Q: A threonine on a strand of bacterial ribosome-binding factor A lies amid a site ringed by acidic residues, where a nanobody is modelled to sit.

The target: MDYNRSDRVGDLLLELVSQLLMKEVSDPRIGAITLTGAEVSKDLRHAKIYFSILEGSEKKTQVASGLKSATGFIRGRVAKDLKLRFVPTIEFIYDETEDRARRIEDLLKQADVKKTT

The starting nanobody, numbered sequentially like the target: QVQLVESGGGLVQAGGSLRLSCAASGFTGEFAYSAWYRQAPGKEREWVAAIYKFTGSTKYADSVKGRFTISRDNAKNTVYLQMNSLKPEDTAVYYCYVRSGRSYWGQGTQVTVSA

Predicted starting complex, target first:
Amino acid sequence: MDYNRSDRVGDLLLELVSQLLMKEVSDPRIGAITLTGAEVSKDLRHAKIYFSILEGSEKKTQVASGLKSATGFIRGRVAKDLKLRFVPTIEFIYDETEDRARRIEDLLKQADVKKTT
Amino acid sequence: QVQLVESGGGLVQAGGSLRLSCAASGFTGEFAYSAWYRQAPGKEREWVAAIYKFTGSTKYADSVKGRFTISRDNAKNTVYLQMNSLKPEDTAVYYCYVRSGRSYWGQGTQVTVSA
């Protein structure tokens, strides 16, 4: 129960997409990034793939544009390598887990009203 | 179910060292992202250090660079934080955070650095 099929597909996507970005995608906007997670919908039709920028986090918009441009190639390779009946949509999302201020603001907005006990 | 258990916290004098561990139970994969956070009483939780599976890279908050080292043992799914040259301002509850398909938080381990 703890580790369902969408979680397993997420891990497979992380491995494959990380290799593709390292070895086959040459878009100069992307630069030095790493993947930090994937959330796959329960119906396996949608995937959010999270990335972090190893140097120069101020370039996140440029990196996201490069990743968006590479998405078609990546989805084609995912279809081939994983032999999925339906290839999930792929959205690359900047990983904000290192953004402490943003997390605290979200908690203050929500938890102060509902979860201060 | 997956749970993270931090250990290695305690009381130490300034200038001392501690090694924190975060062991995953109920998980059989490798985490793509592992990090340590800390929260002092009355303060906001802050990010301390991270290690990335796919590149092996590490990052540190400016306040701990040169003093703390994050590492992992992939065979044990355990993340470590070596804390050297500890200062009273390092006093906090330290939390392990890991991510792959899902994200998980540990329960925290107290580190207290006395002057």
């Amino acid at each position: 129960m703890d580790y369902n099929r969408s979680d397993r597909v997420g891990d497979l996507l992380l491995e494959l997409v990380s290799q593709l970005l390292m070895k086959e995608v040459s878009d100069p906007r992307i630069g030095a990034i790493t993947l930090t997670g994937a959330e796959v919908s329960k119906d396996l039709r949608h995937a959010k793939i999270y990335f972090s920028i190893l140097e120069g986090s101020e370039k996140k918009t440029q990196v996201a544009s490069g990743l968006k441009s590479a998405t078609g190639f990546i989805r084609g390779r995912v279809a081939k390598d994983l032999k999925l009946r339906f290839v999930p949509t792929i959205e690359f999302i900047y990983d904000e887990t290192e953004d402490r201020a943003r997390r605290i603001e979200d908690l203050l907005k929500q938890a102060d009203v509902k979860k201060t006990t | 179910q997956v749970q993270l258990v931090e250990s290695g916290g305690g009381l130490v004098q300034a200038g001392g060292s501690l090694r924190l561990s975060c062991a995953a139970s109920g998980f059989t994969g490798e985490f793509a992202y592992s990090a340590w956070y800390r929260q002092a009483p009355g303060k906001e939780r802050e990010w301390v250090a991270a290690i990335y599976k796919f590149t092996g890279s590490t990052k540190y908050a400016d306040s701990v660079k040169g003093r703390f080292t994050i590492s992992r043992d992939n065979a044990k799914n355990t993340v470590y934080l070596q804390m050297n040259s500890l200062k009273p301002e390092d006093t906090a509850v330290y939390y392990c955070y890991v991510r792959s398909g899902r994200s998980y938080w540990g329960q925290g381990t107290q580190v207290t650095v006395s002057a």

What is the evidence?

A: Nothing is measured; every structure and binding effect is computed. That threonine is target T36, and all substitutions are in the nanobody.

Q: CDR2's K53 forms a salt bridge with target E15, while CDR3's Y104 grazes target D2. What is the expected affinity change for K53A/Y104T?

A: A large decrease, with no reliable pose. Alanine cannot keep the salt bridge, though either substitution could be responsible.

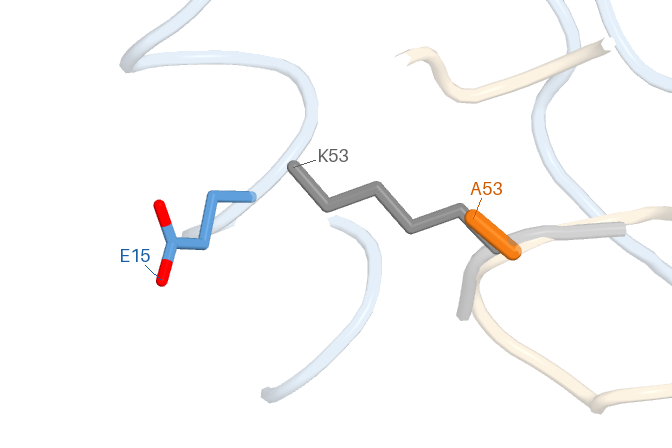
K53A near target E15, with the old side chain gray, the new one orange and target residues blue. These views use one predicted model apiece and draw its polar contacts as dashes; the text follows the consensus of the predictions, so the two can differ.

Q: CDR2's K59 pairs with target E98 and touches I53 and L54; CDR3's S100 hydrogen-bonds to target A38, backbone to backbone. Tell me whether K59Y/S100K affects binding.

A: It seems to: predicted binding weakens sharply, and no pose is dependable. Lost charge at 59 or added bulk at 100 could explain it.

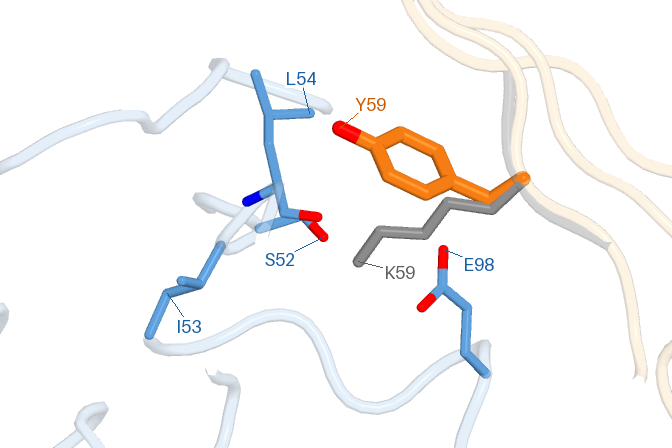
K59Y overlaid on the earlier pose, with target S52, I53, L54 and E98.

Q: CDR1's A32 rests against target T36. Does A32Q leave binding unchanged?

A: No, predicted binding falls steeply, without a convincing placement. Glutamine probably needs more room than the strand allows.

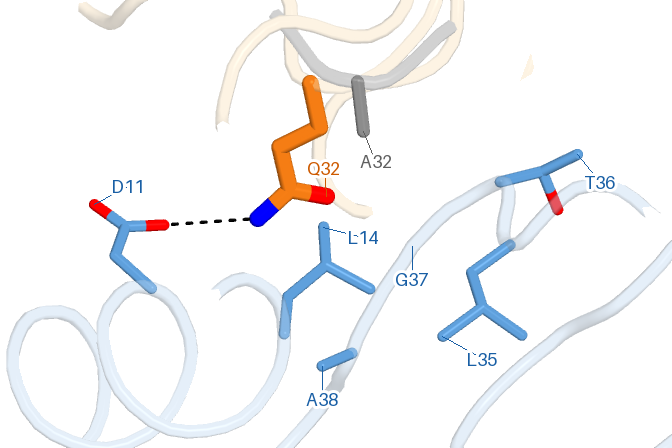
A32Q with target L14, T36 and their neighbours.

Q: CDR1's Y33 also touches target T36, and CDR3's R99 lies against target G37 and Y50, pairing with E39 and D95. What is expected of Y33N/R99H?

A: Much lower affinity, and an uncertain pose. Shorter, mostly neutral histidine is a poor partner for those acids, but Y33N may contribute.

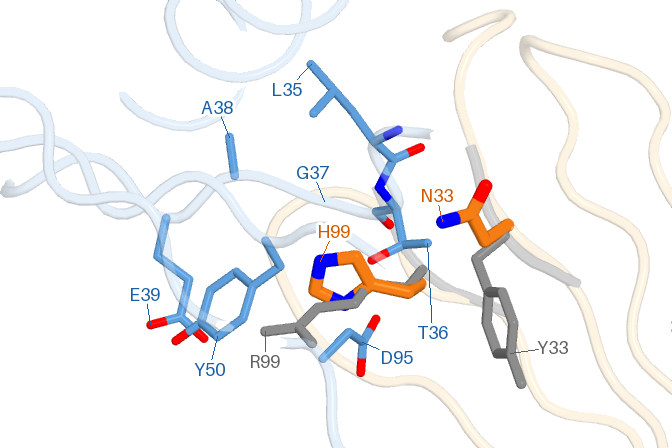
Y33N/R99H overlaid on the earlier pose, with target T36, E39, Y50 and D95.

Q: In CDR3, the backbones of S100 and G101 bond to target A38 and D11 respectively. Tell me whether S100G/G101S matters.

A: It seems to: predicted binding improves, making this the parent sequence. Both backbone bonds survive, while S101 nestles against target D7 and G10 and adds hydrogen bonds to D11 and the D7 backbone. These plausibly outweigh losses elsewhere, including R99's bridge to target E39, though neither substitution is isolated.

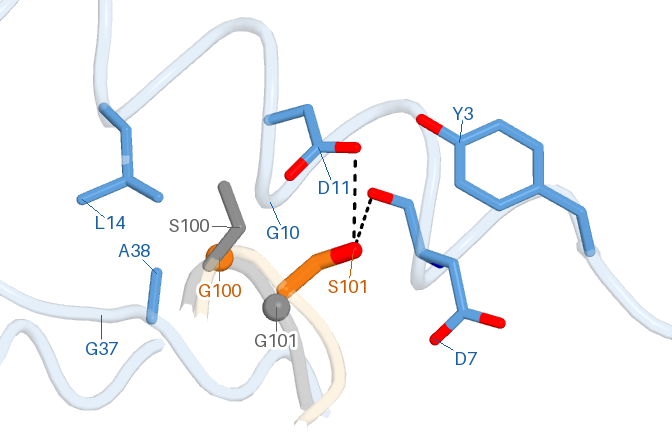
S100G/G101S with target D7, G10, D11 and A38.

Q: In CDR2, F54 lies against target L14, E15, S18 and L35, and S57 against target L54. Does F54N/S57T leave binding unchanged?

A: No, computed binding drops greatly. T57 still touches target L54, while N54 keeps S18 and hydrogen-bonds to T34 but leaves both leucines. A polar bond probably cannot replace the ring's hydrophobic cover.

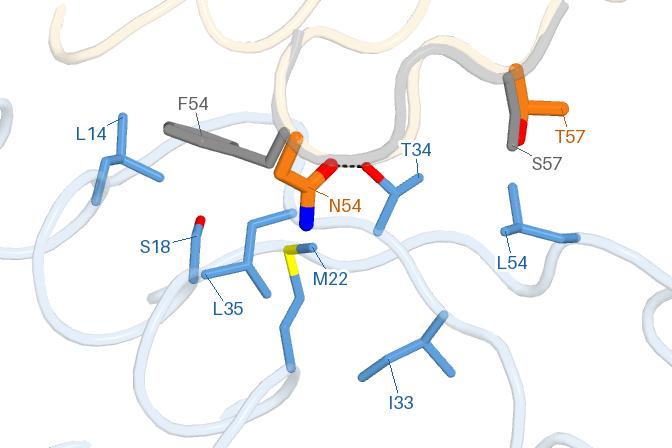
F54N/S57T with target L14, S18, T34, L35 and L54.

Q: CDR1's E30 has no lasting contact, and K53 pairs with target E15. What is the expected affinity change for E30D/K53R?

A: An increase, and both substitutions join the parent sequence. R53 keeps the bridge, D30 makes no stable contact, and nanobody K65 no longer sits near the like charge of target R102. Arginine may suit the glutamate better, but the contacts don't settle the cause.

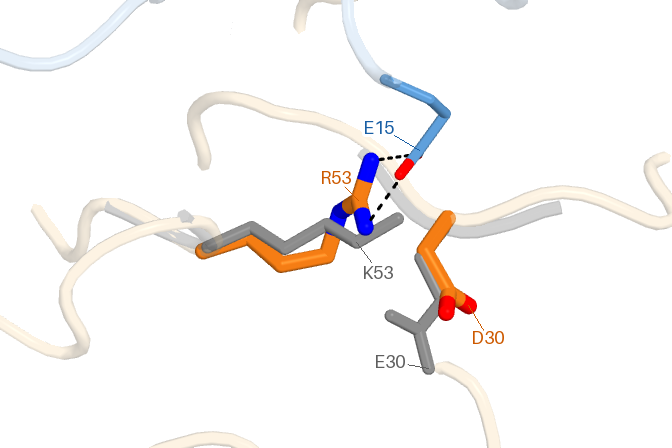
E30D/K53R with target E15.

Q: CDR2's Y52 covers target T34, T36 and S52 and hydrogen-bonds to E98. CDR3's R102 pairs with target D7 and bonds to the D2 backbone. Tell me whether Y52V/R102Y affects binding.

A: It seems to: predicted binding is far weaker, with no trustworthy pose. Valine lacks the ring and hydroxyl, and tyrosine lacks the charge; either loss could matter.

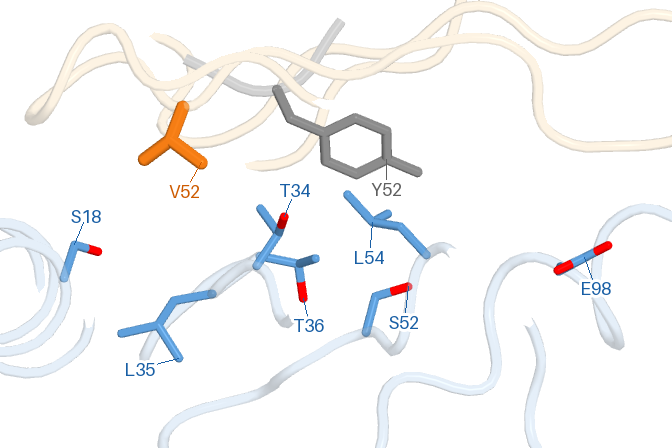
Y52V with target T34, T36, S52 and E98.

Q: CDR1's S34 has no regular partner, and G100 bonds to the backbone of target A38. Does S34K/G100S leave binding unchanged?

A: Yes, about the same in the model, so the parent sequence stays. K34 finds no partner and S100 keeps the backbone bond. Either small residue seems acceptable at 100, suggesting that G101S drove the earlier gain.

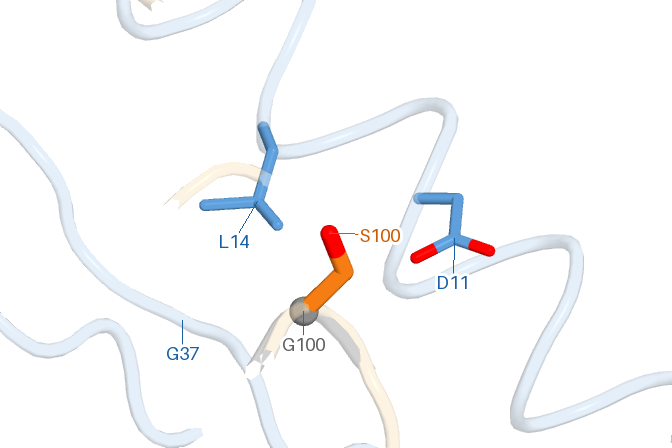
G100S with target D11, L14 and G37.

Q: Y33 leans on target T36. What is the expected affinity change for Y33S?

A: An increase, so it is carried forward. Serine still touches T36. Nanobody Y52 and S57 gain contact with target L54, and framework R45 with target I104, while W47 leaves target A101. Removing the ring may let the surfaces settle together.

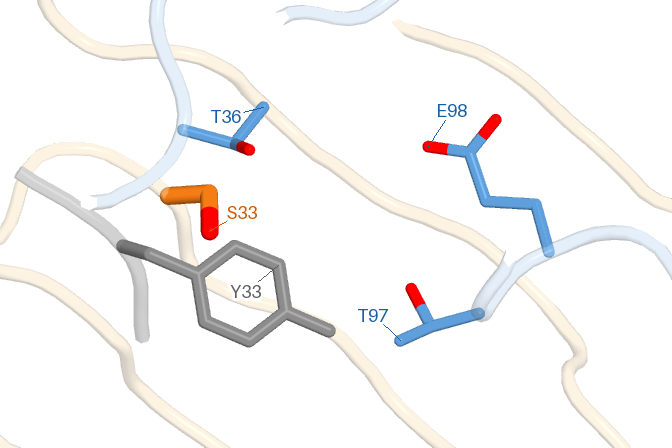
Y33S with target T36, T97 and E98.

Q: Y52 and its CDR2 neighbour T55 both touch target T34 and L54, with Y52 also reaching T36 and E98. Tell me whether Y52H/T55D matters.

A: It seems to: predicted binding weakens greatly, leaving the pose unresolved. Histidine may fall short of E98, and aspartate would put charge beside a leucine.

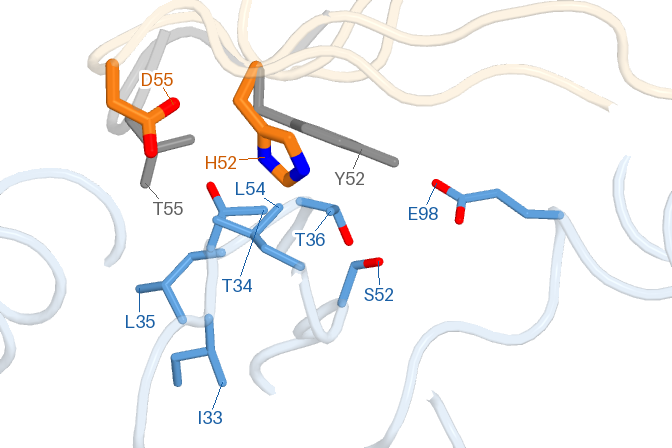
Y52H/T55D overlaid on the earlier pose, with target T34, T36, L54 and E98.

Q: A32 touches target T36; K59 bonds to target S52 and the I53 backbone and pairs with E98. Does A32L/K59N leave binding unchanged?

A: No, predicted binding goes far down, with no credible pose. Leucine may crowd the strand, as glutamine seemed to, while asparagine gives up lysine's reach and charge.

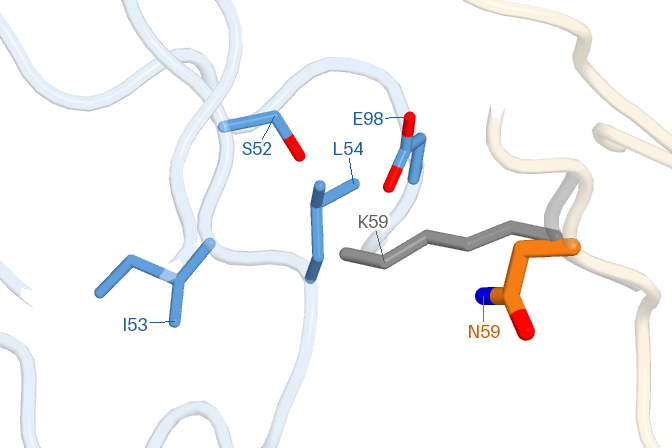
K59N overlaid on the earlier pose, with target S52, I53, L54 and E98.

Q: R53 holds the salt bridge to target E15. What is the expected affinity change for R53V?

A: A decrease. Valine makes no lasting contact, the pose shifts, and nanobody F54 and R45 lose target L35 and I104 respectively. A long, positive side chain apparently helps hold the loop in place.

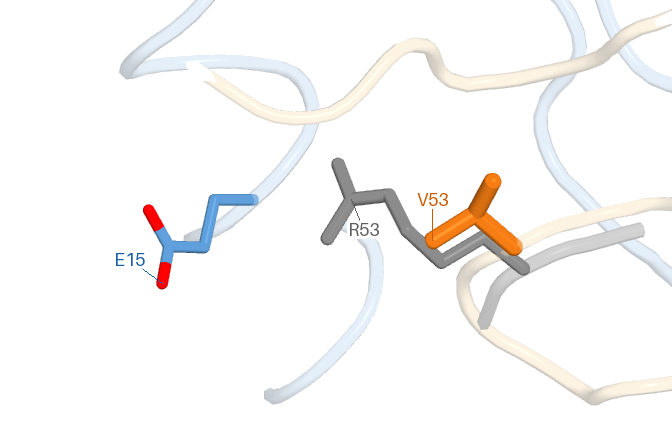
R53V with target E15.

Q: Nanobody R102 lies against target D7 in a salt bridge. Tell me whether R102I affects binding.

A: It seems to: computed binding is much weaker. The nanobody adopts a different pose, with isoleucine finding no steady partner. The charge pair probably anchors CDR3.

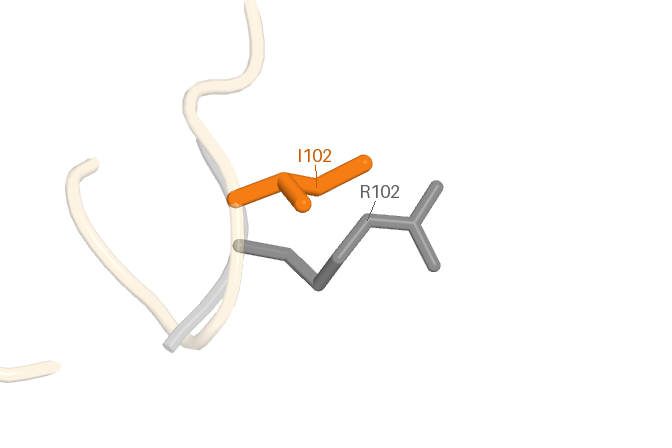
R102I, with the earlier nanobody overlaid on the new pose and no target residue near enough to draw.

Q: S101 fits against target D7 and G10 and hydrogen-bonds to D11. Does S101Y leave binding unchanged?

A: No, predicted binding falls sharply, and no reliable pose emerges. A spot against the helix that accepts glycine or serine is probably too tight for a ring.

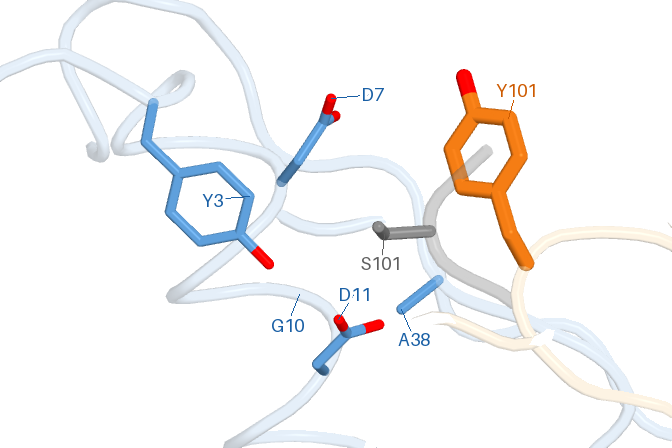
S101Y with target D7, G10 and D11.

Q: T55 touches target T34 and L54, and G100 bonds to the backbone of target A38. What is expected of T55P/G100Y?

A: Much lower affinity. The pose shifts: P55 meets target M22, and Y100 trades A38 for target D7, D11 and L14. R53 loses its bridge to target E15. The new contacts seem to come at the cost of the original fit, though either substitution could cause the shift.

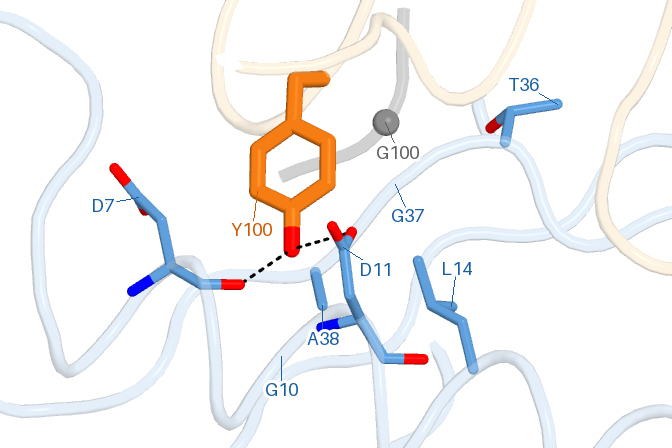
G100Y with target D7, D11, L14 and A38.

Q: Which design is best overall?

A: E30D/Y33S/K53R/S100G/G101S, predicted to bind far better than the start, with moderate confidence in its interface.

Its sequence: QVQLVESGGGLVQAGGSLRLSCAASGFTGDFASSAWYRQAPGKEREWVAAIYRFTGSTKYADSVKGRFTISRDNAKNTVYLQMNSLKPEDTAVYYCYVRGSRSYWGQGTQVTVSA

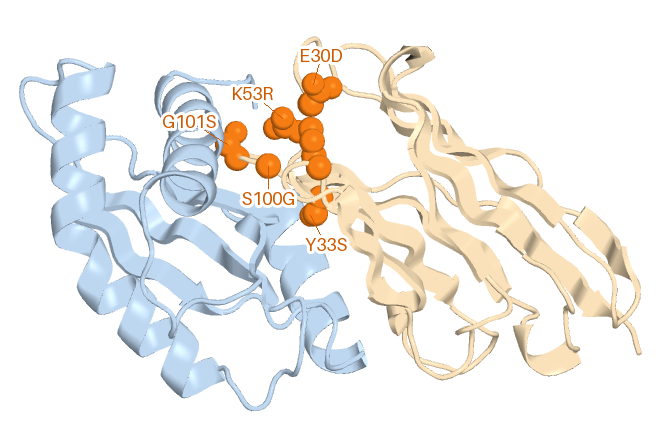
The final complex, with the target pale blue, the nanobody pale orange and side chains that differ from the start as orange spheres.

Q: What does this target want from a binder?

A: The predictions favor long, positive side chains facing its acids: nanobody R53 at target E15 and R102 at D7, and, on evidence from paired substitutions, K59 at E98 and R99 at D95. Paired substitutions also point to keeping aromatics, with F54 over target L14 and L35 and Y52 across T34 and T36.

Small residues are favored where the chains come close: nanobody A32 and S33 against target T36, glycine or serine at 100 beside A38, and S101 bonding to D11. Avoid bulk at 32, 100 and 101, and avoid trading the salt-bridging residues for neutral ones.